# Antibody Fv swaps against a Bacillus cereus group nucleotidyltransferase domain-containing protein

Target sequence: MNEKAQKELHTLVKQITNTNQEVVKVILFGSYAYGSPNEDSDFDLCVLVNDTVENVREIRKQIHLSVYEIMETPIDLMVYQVSKFKARASNVVTLEYKIDKEGVVLHGEQ

Starting Fv, numbered sequentially along each chain: VH: EVQLVESGGGLIQPGGSLRLSCAASGLTISKNFMHWVRQAPGKGLEWVSVLRSGTVIRYADSVKGRFTISRNNSKNTLYLQMNSLRAEDTAIYYCARLGVQGNGSWGQGTLVTVSS VL: DIQMTQSPSSVSASVGDRVTITCRASQGTYDVFAWYQQKPGKAPQLLIYAVDSLQSGVPPRFSGSGSGTDFTLTITSLQPEDFASYYCQQHDKRRRVTFGGGTKVEIK

Structure prediction before any mutation:
């Protein structure tokens, strides 16, 4: 991943976590984490939020709004309560399993 | 206070070229997603183009290949180079920041008329 | 590209009426969605951003709602200053923008 993408990603994650206090963890997956990104590649972000969050769709909207005016690379955003992500990631055939095992943690505990 | 002031509109024949300018104050063009939006007489709004950086430049299909958005950071000015103009390009052209957090700003527009 | 279908194209109404304007996207949107008001000879003015958030200075008789592909602007008690044209707008994640075709709200 080039320096421009790393700097942009750091800025985006900092904005997400500073403006959305429900966020516990941010994990990069997809081509920027373990593939070969090109100029059309999105940042694939998995965002884990406190289980106390009832409306995941609303939190996803708030995250998009918090970064929309500063992002240049588009973001594909997946948002889960921590417990729901862990349940899905316990099954080895899921995308969540791969994210949990191979994703790059950008914010929060391993 | 944000101000966006467009200029460079006028009457031009089909096939001609014009360059529109948008001078900005109260915002920094290079730190914002800046747009051109046009409105033909008696018609609705049509998005034309956006510029943020060398990797974030987009055009409506109707103008792609004919129009080029650019900026001069030291003059804090946005441009729209319009080539191969057609009658359907006749419109008021607005420079805008299409904000998503209540920070949107529009200029007054500049009229471009493409007619024989 | 996302196509935006706005309806109705015009409505005749009286002061005090409830007016409802809808926009439908051809595919799911990024929820970066706005409504604009435009009076003759003027630039558009932002009414609603982020689907349902009122712009500063916009009276509470205006409201926005919707998600995914279907969005609504409602004026609950039409006032004389509300006779104008209204446009929906969406941004996609690639920063392309689409406006709806517009709705002209006219005095009956």
């Amino acid at each position: 991943m080039n320096e421009k993408a790393q700097k942009e990603l750091h800025t985006l994650v900092k904005q997400i976590t500073n403006t959305n206090q429900e966020v516990v963890k941010v994990i990069l997956f997809g081509s920027y984490a373990y593939g070969s990104p090109n100029e059309d590649s999105d940042f694939d972000l998995c965002v884990l939020v406190n289980d106390t969050v009832e409306n995941v769709r609303e939190i996803r909207k708030q995250i998009h709004l918090s970064v929309y005016e500063i992002m240049e690379t588009p973001i594909d955003l997946m948002v889960y309560q921590v417990s729901k992500f862990k349940a899905r990631a316990s099954n080895v055939v899921t995308l969540e399993y791969k994210i949990d095992k191979e994703g790059v943690v950008l914010h929060g505990e391993q | 206070e944000v101000q966006l002031v467009e200029s460079g509109g006028g009457l031009i024949q089909p096939g001609g070229s014009l360059r529109l300018s948008c001078a900005a104050s109260g915002l920094t063009i290079s730190k914002n997603f800046m747009h051109w939006v046009r409105q033909a007489p008696g018609k609705g709004l049509e998005w034309v183009s956006v510029l943020r950086s060398g990797t974030v430049i987009r055009y409506a299909d109707s103008v792609k290949g004919r129009f080029t958005i650019s900026r001069n950071n030291s003059k804090n000015t946005l441009y729209l180079q319009m080539n191969s103009l057609r009658a359907e390009d006749t419109a008021i052209y607005y420079c805008a920041r299409l904000g998503v957090q209540g920070n949107g700003s529009w200029g007054q527009g500049t009229l471009v008329t493409v007619s024989s | 590209d996302i196509q935006m279908t706005q309806s109705p194209s015009s409505v005749s109404a009286s002061v005090g009426d409830r007016v409802t304007i809808t926009c439908r996207a051809s595919q799911g949107t990024y929820d970066v969605f706005a409504w604009y008001q435009q009076k003759p000879g003027k630039a558009p003015q932002l009414l609603i951003y982020a689907v349902d958030s009122l712009q500063s200075g916009v009276p509470p008789r205006f409201s926005g709602s919707g998600s995914g592909t279907d969005f609504t602007l409602t004026i609950t008690s039409l006032q004389p200053e509300d006779f104008a044209s209204y446009y929906c707008q969406q941004h996609d994640k690639r920063r392309r923008v689409t406006f709806g075709g517009g709705t002209k709200v006219e005095i009956k």

All structures and binding effects here are computed predictions, not measurements.

Mutant 1. After VH T55G + VL D31S, the binder is predicted to hold the target more loosely than the parent, the starting Fv, does. VH T55 in CDR-H2 only grazes target K4 and E72, and glycine keeps no steady contact. VL D31 in CDR-L1 rests against target K61, whereas serine just brushes K61 and H64. Removing an acid beside a lysine may cost some attraction, though either swap could be responsible. The parent stays.

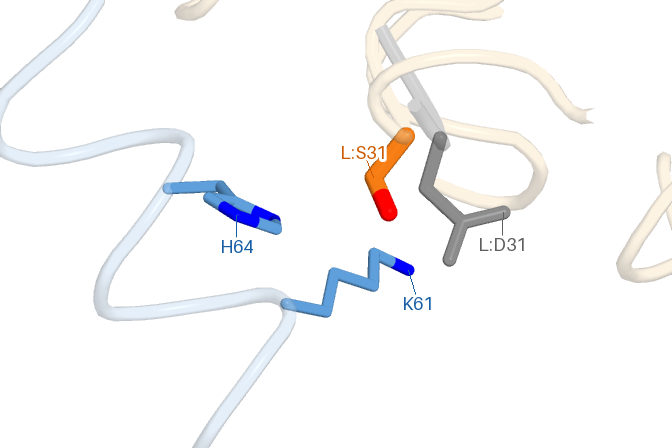
VL D31S beside target K61 and H64, with the old side chain in gray, the new one in orange and target residues in blue. In every panel, a dashed line is a polar contact in that particular model; the text follows the consensus of the predictions, so the two can differ.

Mutant 2. Consider VH F33Y + VL A50Y, which greatly improves predicted binding. In CDR-H1, VH F33 lies against target E69, while tyrosine, with its added hydroxyl, hydrogen-bonds to the target M71 backbone. In CDR-L2, VL A50 touches target L65 and bonds to K61 through its backbone. Tyrosine there spreads over helix residues K61, H64 and L65 and hydrogen-bonds to H64, and VL S53 gains a bond to K61. The added polar contacts and wider coverage plausibly outweigh a few losses elsewhere. Both swaps enter the parent.

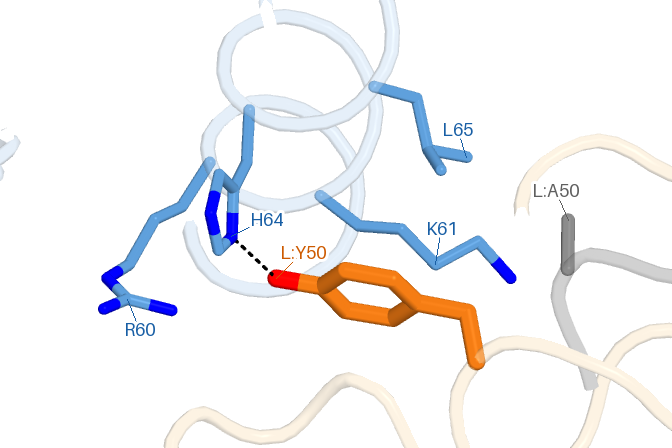
VL A50Y with target R60, K61, H64 and L65.

Mutant 3. Against the target, VL Y30L + VL R95H makes for a worse predicted binder. VL Y30 in CDR-L1 covers target H64, Y68 and M71 and hydrogen-bonds to the I75 backbone. Leucine, smaller and without a hydroxyl, keeps only Y68. In CDR-L3, VL R95 lies along target Y68 and bonds to the Y68 and M71 backbones. Histidine bonds to Y68 and the M71 backbone and touches both residues. Salt bridges from VL D52 to target K61 and VL K93 to target D76 also disappear, which may add to the cost. Neither swap is kept.

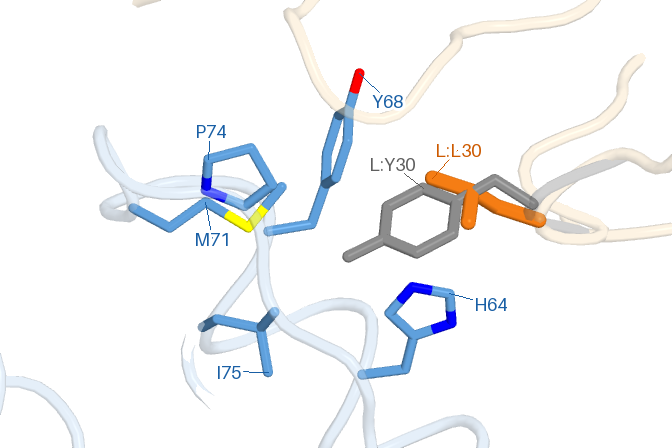
VL Y30L with target H64, Y68, M71, P74 and I75.

Mutant 4. With VH Y33F + VL R95H, the modelled grip is about as tight as the parent's. Phenylalanine at VH 33 gives up the bond to the target M71 backbone and returns to E69. VL H95 again engages target Y68 and M71. VH Q101 gains a hydrogen bond to target E69, while VL D31 and D52 lose salt bridges to target R60 and K61. Gains and losses appear to cancel, and the parent is unchanged.

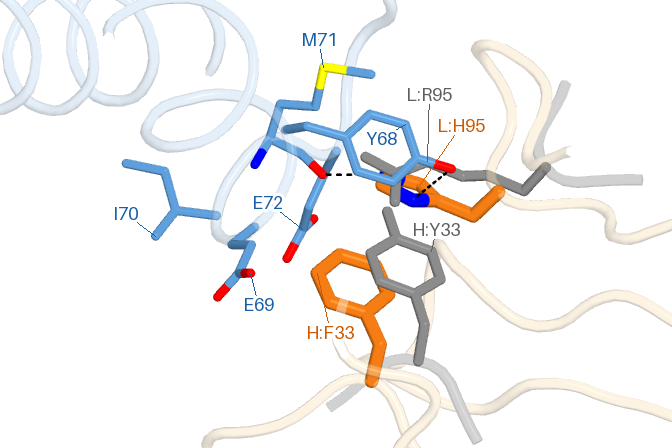
VL R95H and VH Y33F with target Y68, E69, I70, M71 and E72.

Mutant 5. Consider VH G99R + VL Y30L + VL R95H, which leaves predicted binding about where it is. VH G99 in CDR-H3 has no steady contact, but arginine reaches target E69 and forms a salt bridge. VL L30 has no lasting hold on the target, and VL H95 sits on target Y68 and M71. Only VH G99R separates this from mutant 3, so the new charge pair seems to offset that mutant's deficit. The parent stays.

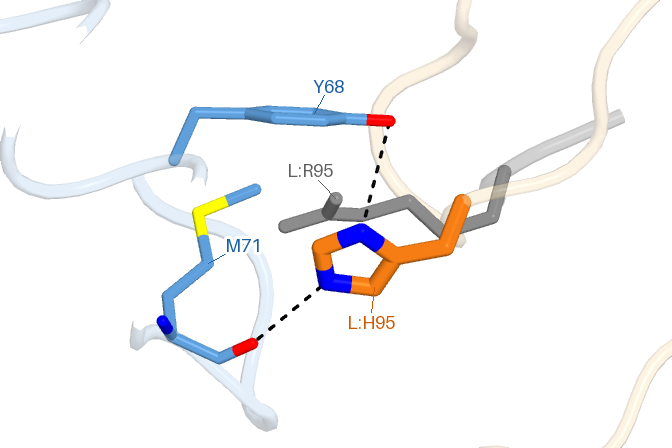
VL R95H with target Y68 and M71.

Mutant 6. VH V56N + VH N103Y + VL H91L yields a weaker binder in the prediction. VH V56 in CDR-H2 leans on target E72, which asparagine hardly reaches. VH N103 in CDR-H3 skims target E69, and the larger tyrosine finds no stable contact. In CDR-L3, VL H91 hydrogen-bonds to target Y68, whereas leucine offers only nonpolar contact. VH V100 also comes away from target E69. The interface seems to thin in several places, and the swaps are dropped.

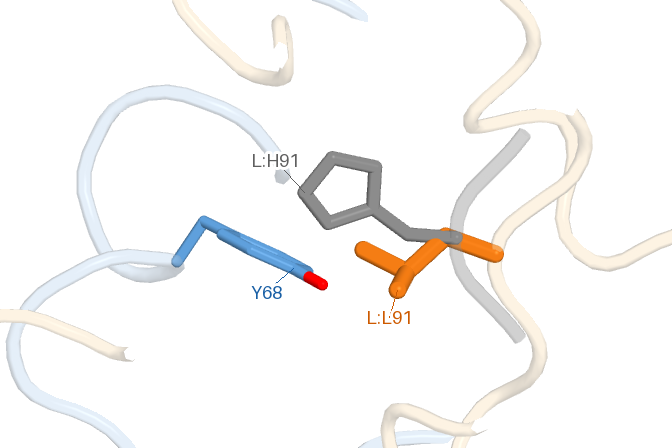
VL H91L with target Y68.

Mutant 7. After VL Y30L + VL Y50A, the binder is expected to hold on far more loosely than the parent. VL L30 touches only target H64, giving up Y68, M71 and the I75 backbone bond. VL A50 regains its backbone bond to target K61 and still meets L65, but loses H64. VL S53 also lets go of target K61. Removing both rings, with VL R95 still in place, apparently leaves the helix poorly covered. The parent stands.

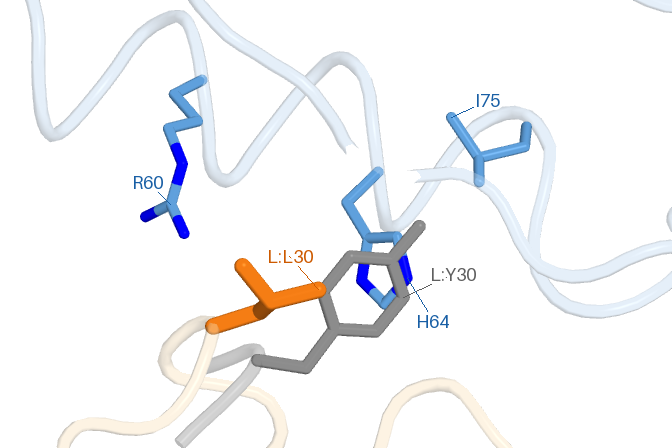
VL Y30L with target R60, H64 and I75, the old binder overlaid on the new pose.

Mutant 8. Consider VH V56I + VL Y50A, which worsens computed binding. Isoleucine at VH 56 rests on target E72 much as valine does. VL A50 has just its backbone bond to target K61, in place of tyrosine's broad contact with K61, H64 and L65. VL D31 picks up target K61 and H64, but VL S53 loses K61. The contacts point to VL 50 as the likelier cost in this setting, though it is not isolated. Neither swap carries forward.

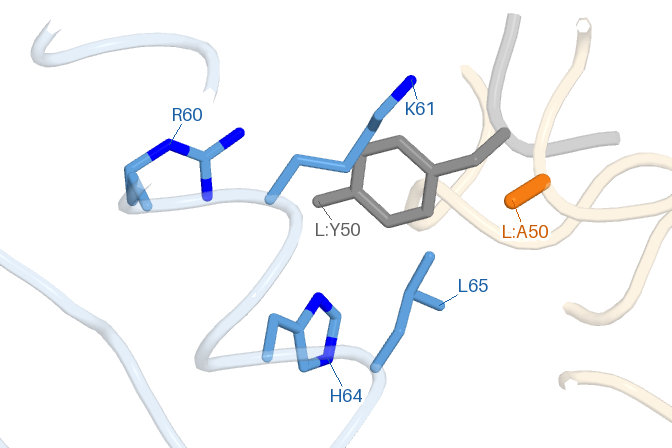
VL Y50A with target R60, K61, H64 and L65.

Mutant 9. Against the target, VH Q101W + VL K93H + VL R95W makes for a far worse predicted binder. In the parent, VH Q101 touches target L65 and bonds to its backbone, VL K93 bridges target D42 and D76 beside P74, and VL R95 holds the Y68 and M71 backbones. The mutant cannot be placed reliably, so its contacts are unknown. Tryptophan's bulk and the loss of positive charge near the acids are both plausible causes. The parent is retained.

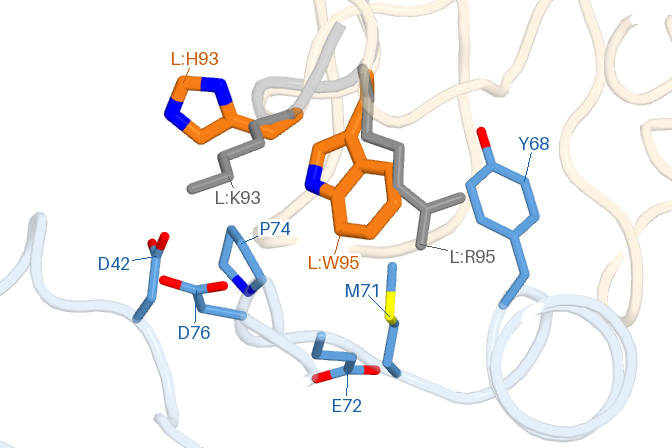
VL R95W and VL K93H with target D42, Y68, M71, E72, P74 and D76.

Mutant 10. With VH S53R + VH V56S + VL V32A, the predicted hold is much looser than the parent's. VH S53 in CDR-H2 hydrogen-bonds to target E72, and arginine makes a salt bridge there instead. Serine at VH 56 loses valine's contact with E72, while alanine at VL 32 still reaches target Y68. VH V100 and Q101 lose contact with target E69 and L65, respectively. The new charge pair apparently cannot make up for a poorer fit, and the mutant is set aside.

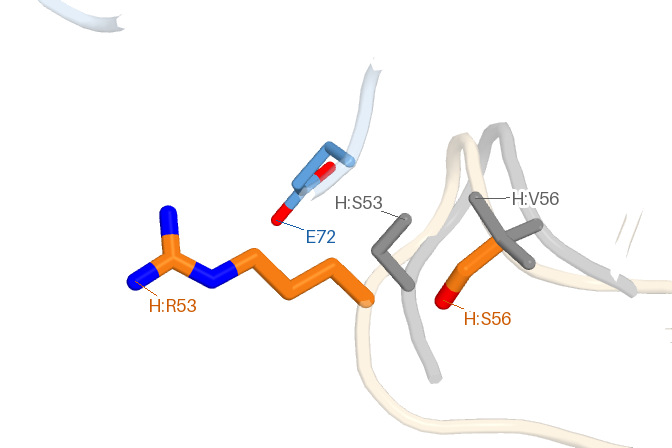
VH S53R and VH V56S with target E72.

Mutant 11. Consider VH V56H + VL K93Y, which sharply worsens predicted binding. Histidine at VH 56 only brushes target E72 and P74. Tyrosine at VL 93 lies against target D42 but, being uncharged, cannot replace lysine's salt bridges to D42 and D76. The binder shifts, and VL Y30 comes off target H64 and Y68. This suggests the lysine helps position the Fv, although the VH swap may contribute. The parent stays.

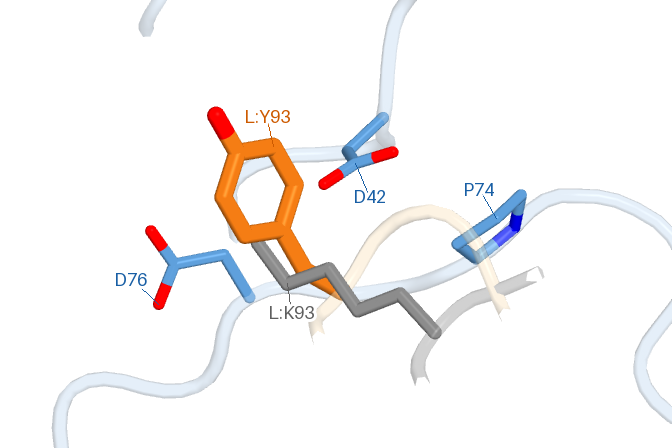
VL K93Y with target D42, P74 and D76.

Mutant 12. VH Q101E + VL Y50A gives a much poorer binder in the model. Glutamate at VH 101 lacks the amide hydrogens that let glutamine bond to the target L65 backbone, and it scarcely meets L65. Its charge may also be unwelcome near target E69. VL A50 keeps target K61 and L65 but gives up H64, and the VL S53 bond to K61 goes again. Both swaps are discarded.

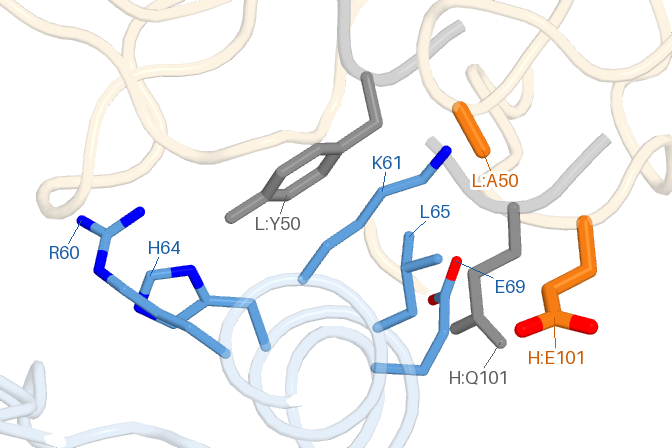
VL Y50A and VH Q101E with target R60, K61, H64, L65 and E69.

Mutant 13. After VL Y30L + VL Y50A + VL R95H, the binder is predicted to hold on more tightly than the parent. VL L30 gives up target M71 and I75 but nestles against H64 and Y68, with a backbone bond to H64. VL A50 meets target K61 and L65, VL H95 bonds to target Y68 and the M71 backbone, and framework VL S67 gains a bond to target R57. This is mutant 3 plus VL Y50A, or mutant 7 plus VL R95H, so each of those swaps helps once the other two are present. The smaller side chains may let VL settle differently on the helix, though the contacts do not fully explain the reversal. All three enter the parent.

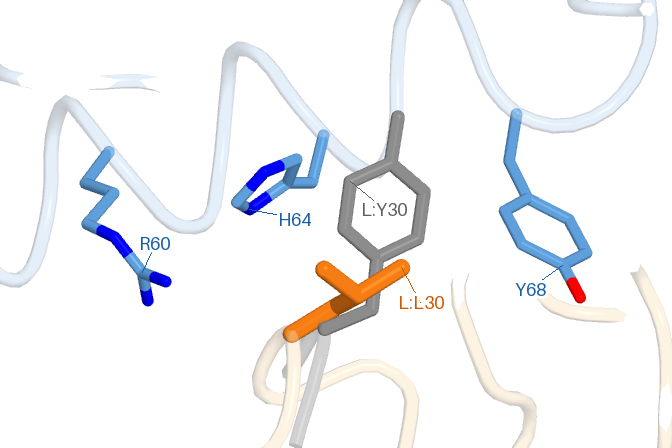
VL Y30L with target R60, H64 and Y68, the old binder overlaid on the new pose.

Mutant 14. Consider VH V100G + VL D92M, which greatly weakens expected binding. In the parent, VH V100 sits among target L65, Y68 and E69, and VL D92 bonds to Y68 through its backbone. No trustworthy arrangement emerges for the mutant. Glycine removes a central nonpolar side chain and may loosen CDR-H3, while methionine could disturb CDR-L3. The two effects cannot be separated, and the parent stays.

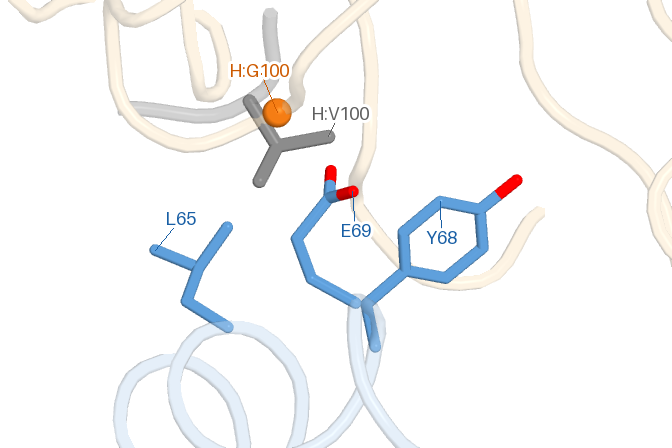
VH V100G with target L65, Y68 and E69.

Mutant 15. Against the target, VH G99R + VL R96L makes for a better predicted binder. Where glycine makes no steady contact, VH R99 again lies along target E69 and forms a salt bridge. VL 96 in CDR-L3 only skims target Y68, as either arginine or leucine, and nearby VL R94 loses target D42 and P74. The E69 bridge is the likelier source of the gain, in line with mutant 5. Both swaps join the parent.

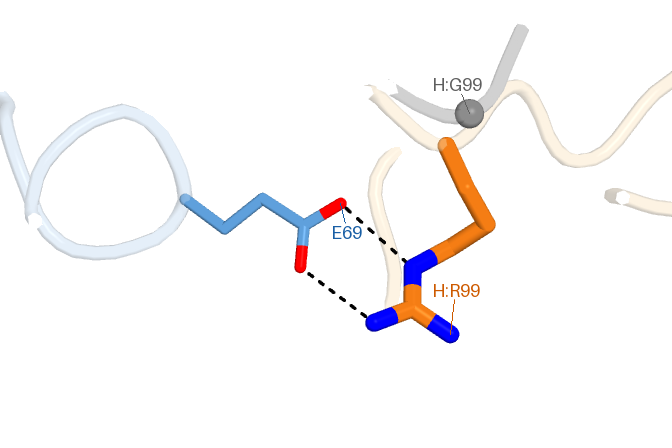
VH G99R with target E69.

Mutant 16. With VH R99T + VL D31E + VL D92H, the computed grip is far looser than the parent's. Threonine at VH 99, short and neutral, loses the salt bridge and hardly reaches target E69. The longer VL E31 keeps target K61 and adds a bridge to R57, while VL H92 preserves the backbone bond to target Y68. VL R94 regains target D42 and P74, but VH Q101 leaves target L65. Losing VH R99 probably matters, though the contacts alone do not explain so large a drop. The parent stays.

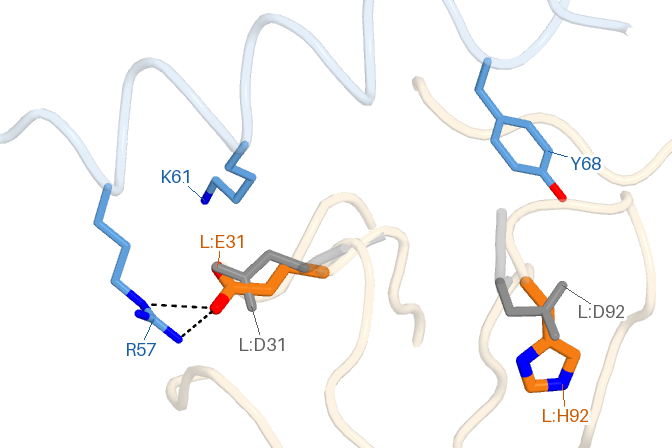
VL D31E and VL D92H with target R57, K61 and Y68.

The best design is mutant 15, predicted to bind far better than the start, with a confidently modelled interface. It carries VH F33Y + VH G99R + VL Y30L + VL R95H + VL R96L, with VL 50 back at alanine.

Final Fv: VH: EVQLVESGGGLIQPGGSLRLSCAASGLTISKNYMHWVRQAPGKGLEWVSVLRSGTVIRYADSVKGRFTISRNNSKNTLYLQMNSLRAEDTAIYYCARLRVQGNGSWGQGTLVTVSS VL: DIQMTQSPSSVSASVGDRVTITCRASQGTLDVFAWYQQKPGKAPQLLIYAVDSLQSGVPPRFSGSGSGTDFTLTITSLQPEDFASYYCQQHDKRHLVTFGGGTKVEIK

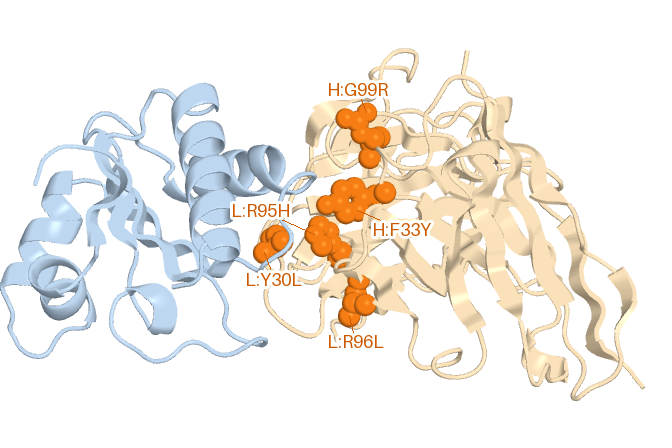
The final complex, with the target in pale blue, the binder in pale orange and side chains that differ from the start as orange spheres.

The predictions favor a binder that covers the target helix from K61 to Y68 and matches the charges around it. Target H64, L65 and Y68 take compact nonpolar side chains at VH 100, VL 30 and VL 32, with histidines at VL 91 and 95 against Y68. Target E69 suits arginine at VH 99 and tyrosine at VH 33, while target D42 and D76 suit lysine at VL 93. Target K61 is met by aspartates at VL 31 and 52, and target E72 by hydroxyls at VH 53 and 55 beside valine at VH 56.

VL 30, 50 and 95 are best chosen together: the models prefer leucine, alanine and histidine as a set, while the partial combinations tried bring no gain. They disfavor mutants that strip VH V100, remove the positive charge at VH 99 or VL 93, or put tryptophan or glutamate at VH 101, although each of those changes comes with other swaps.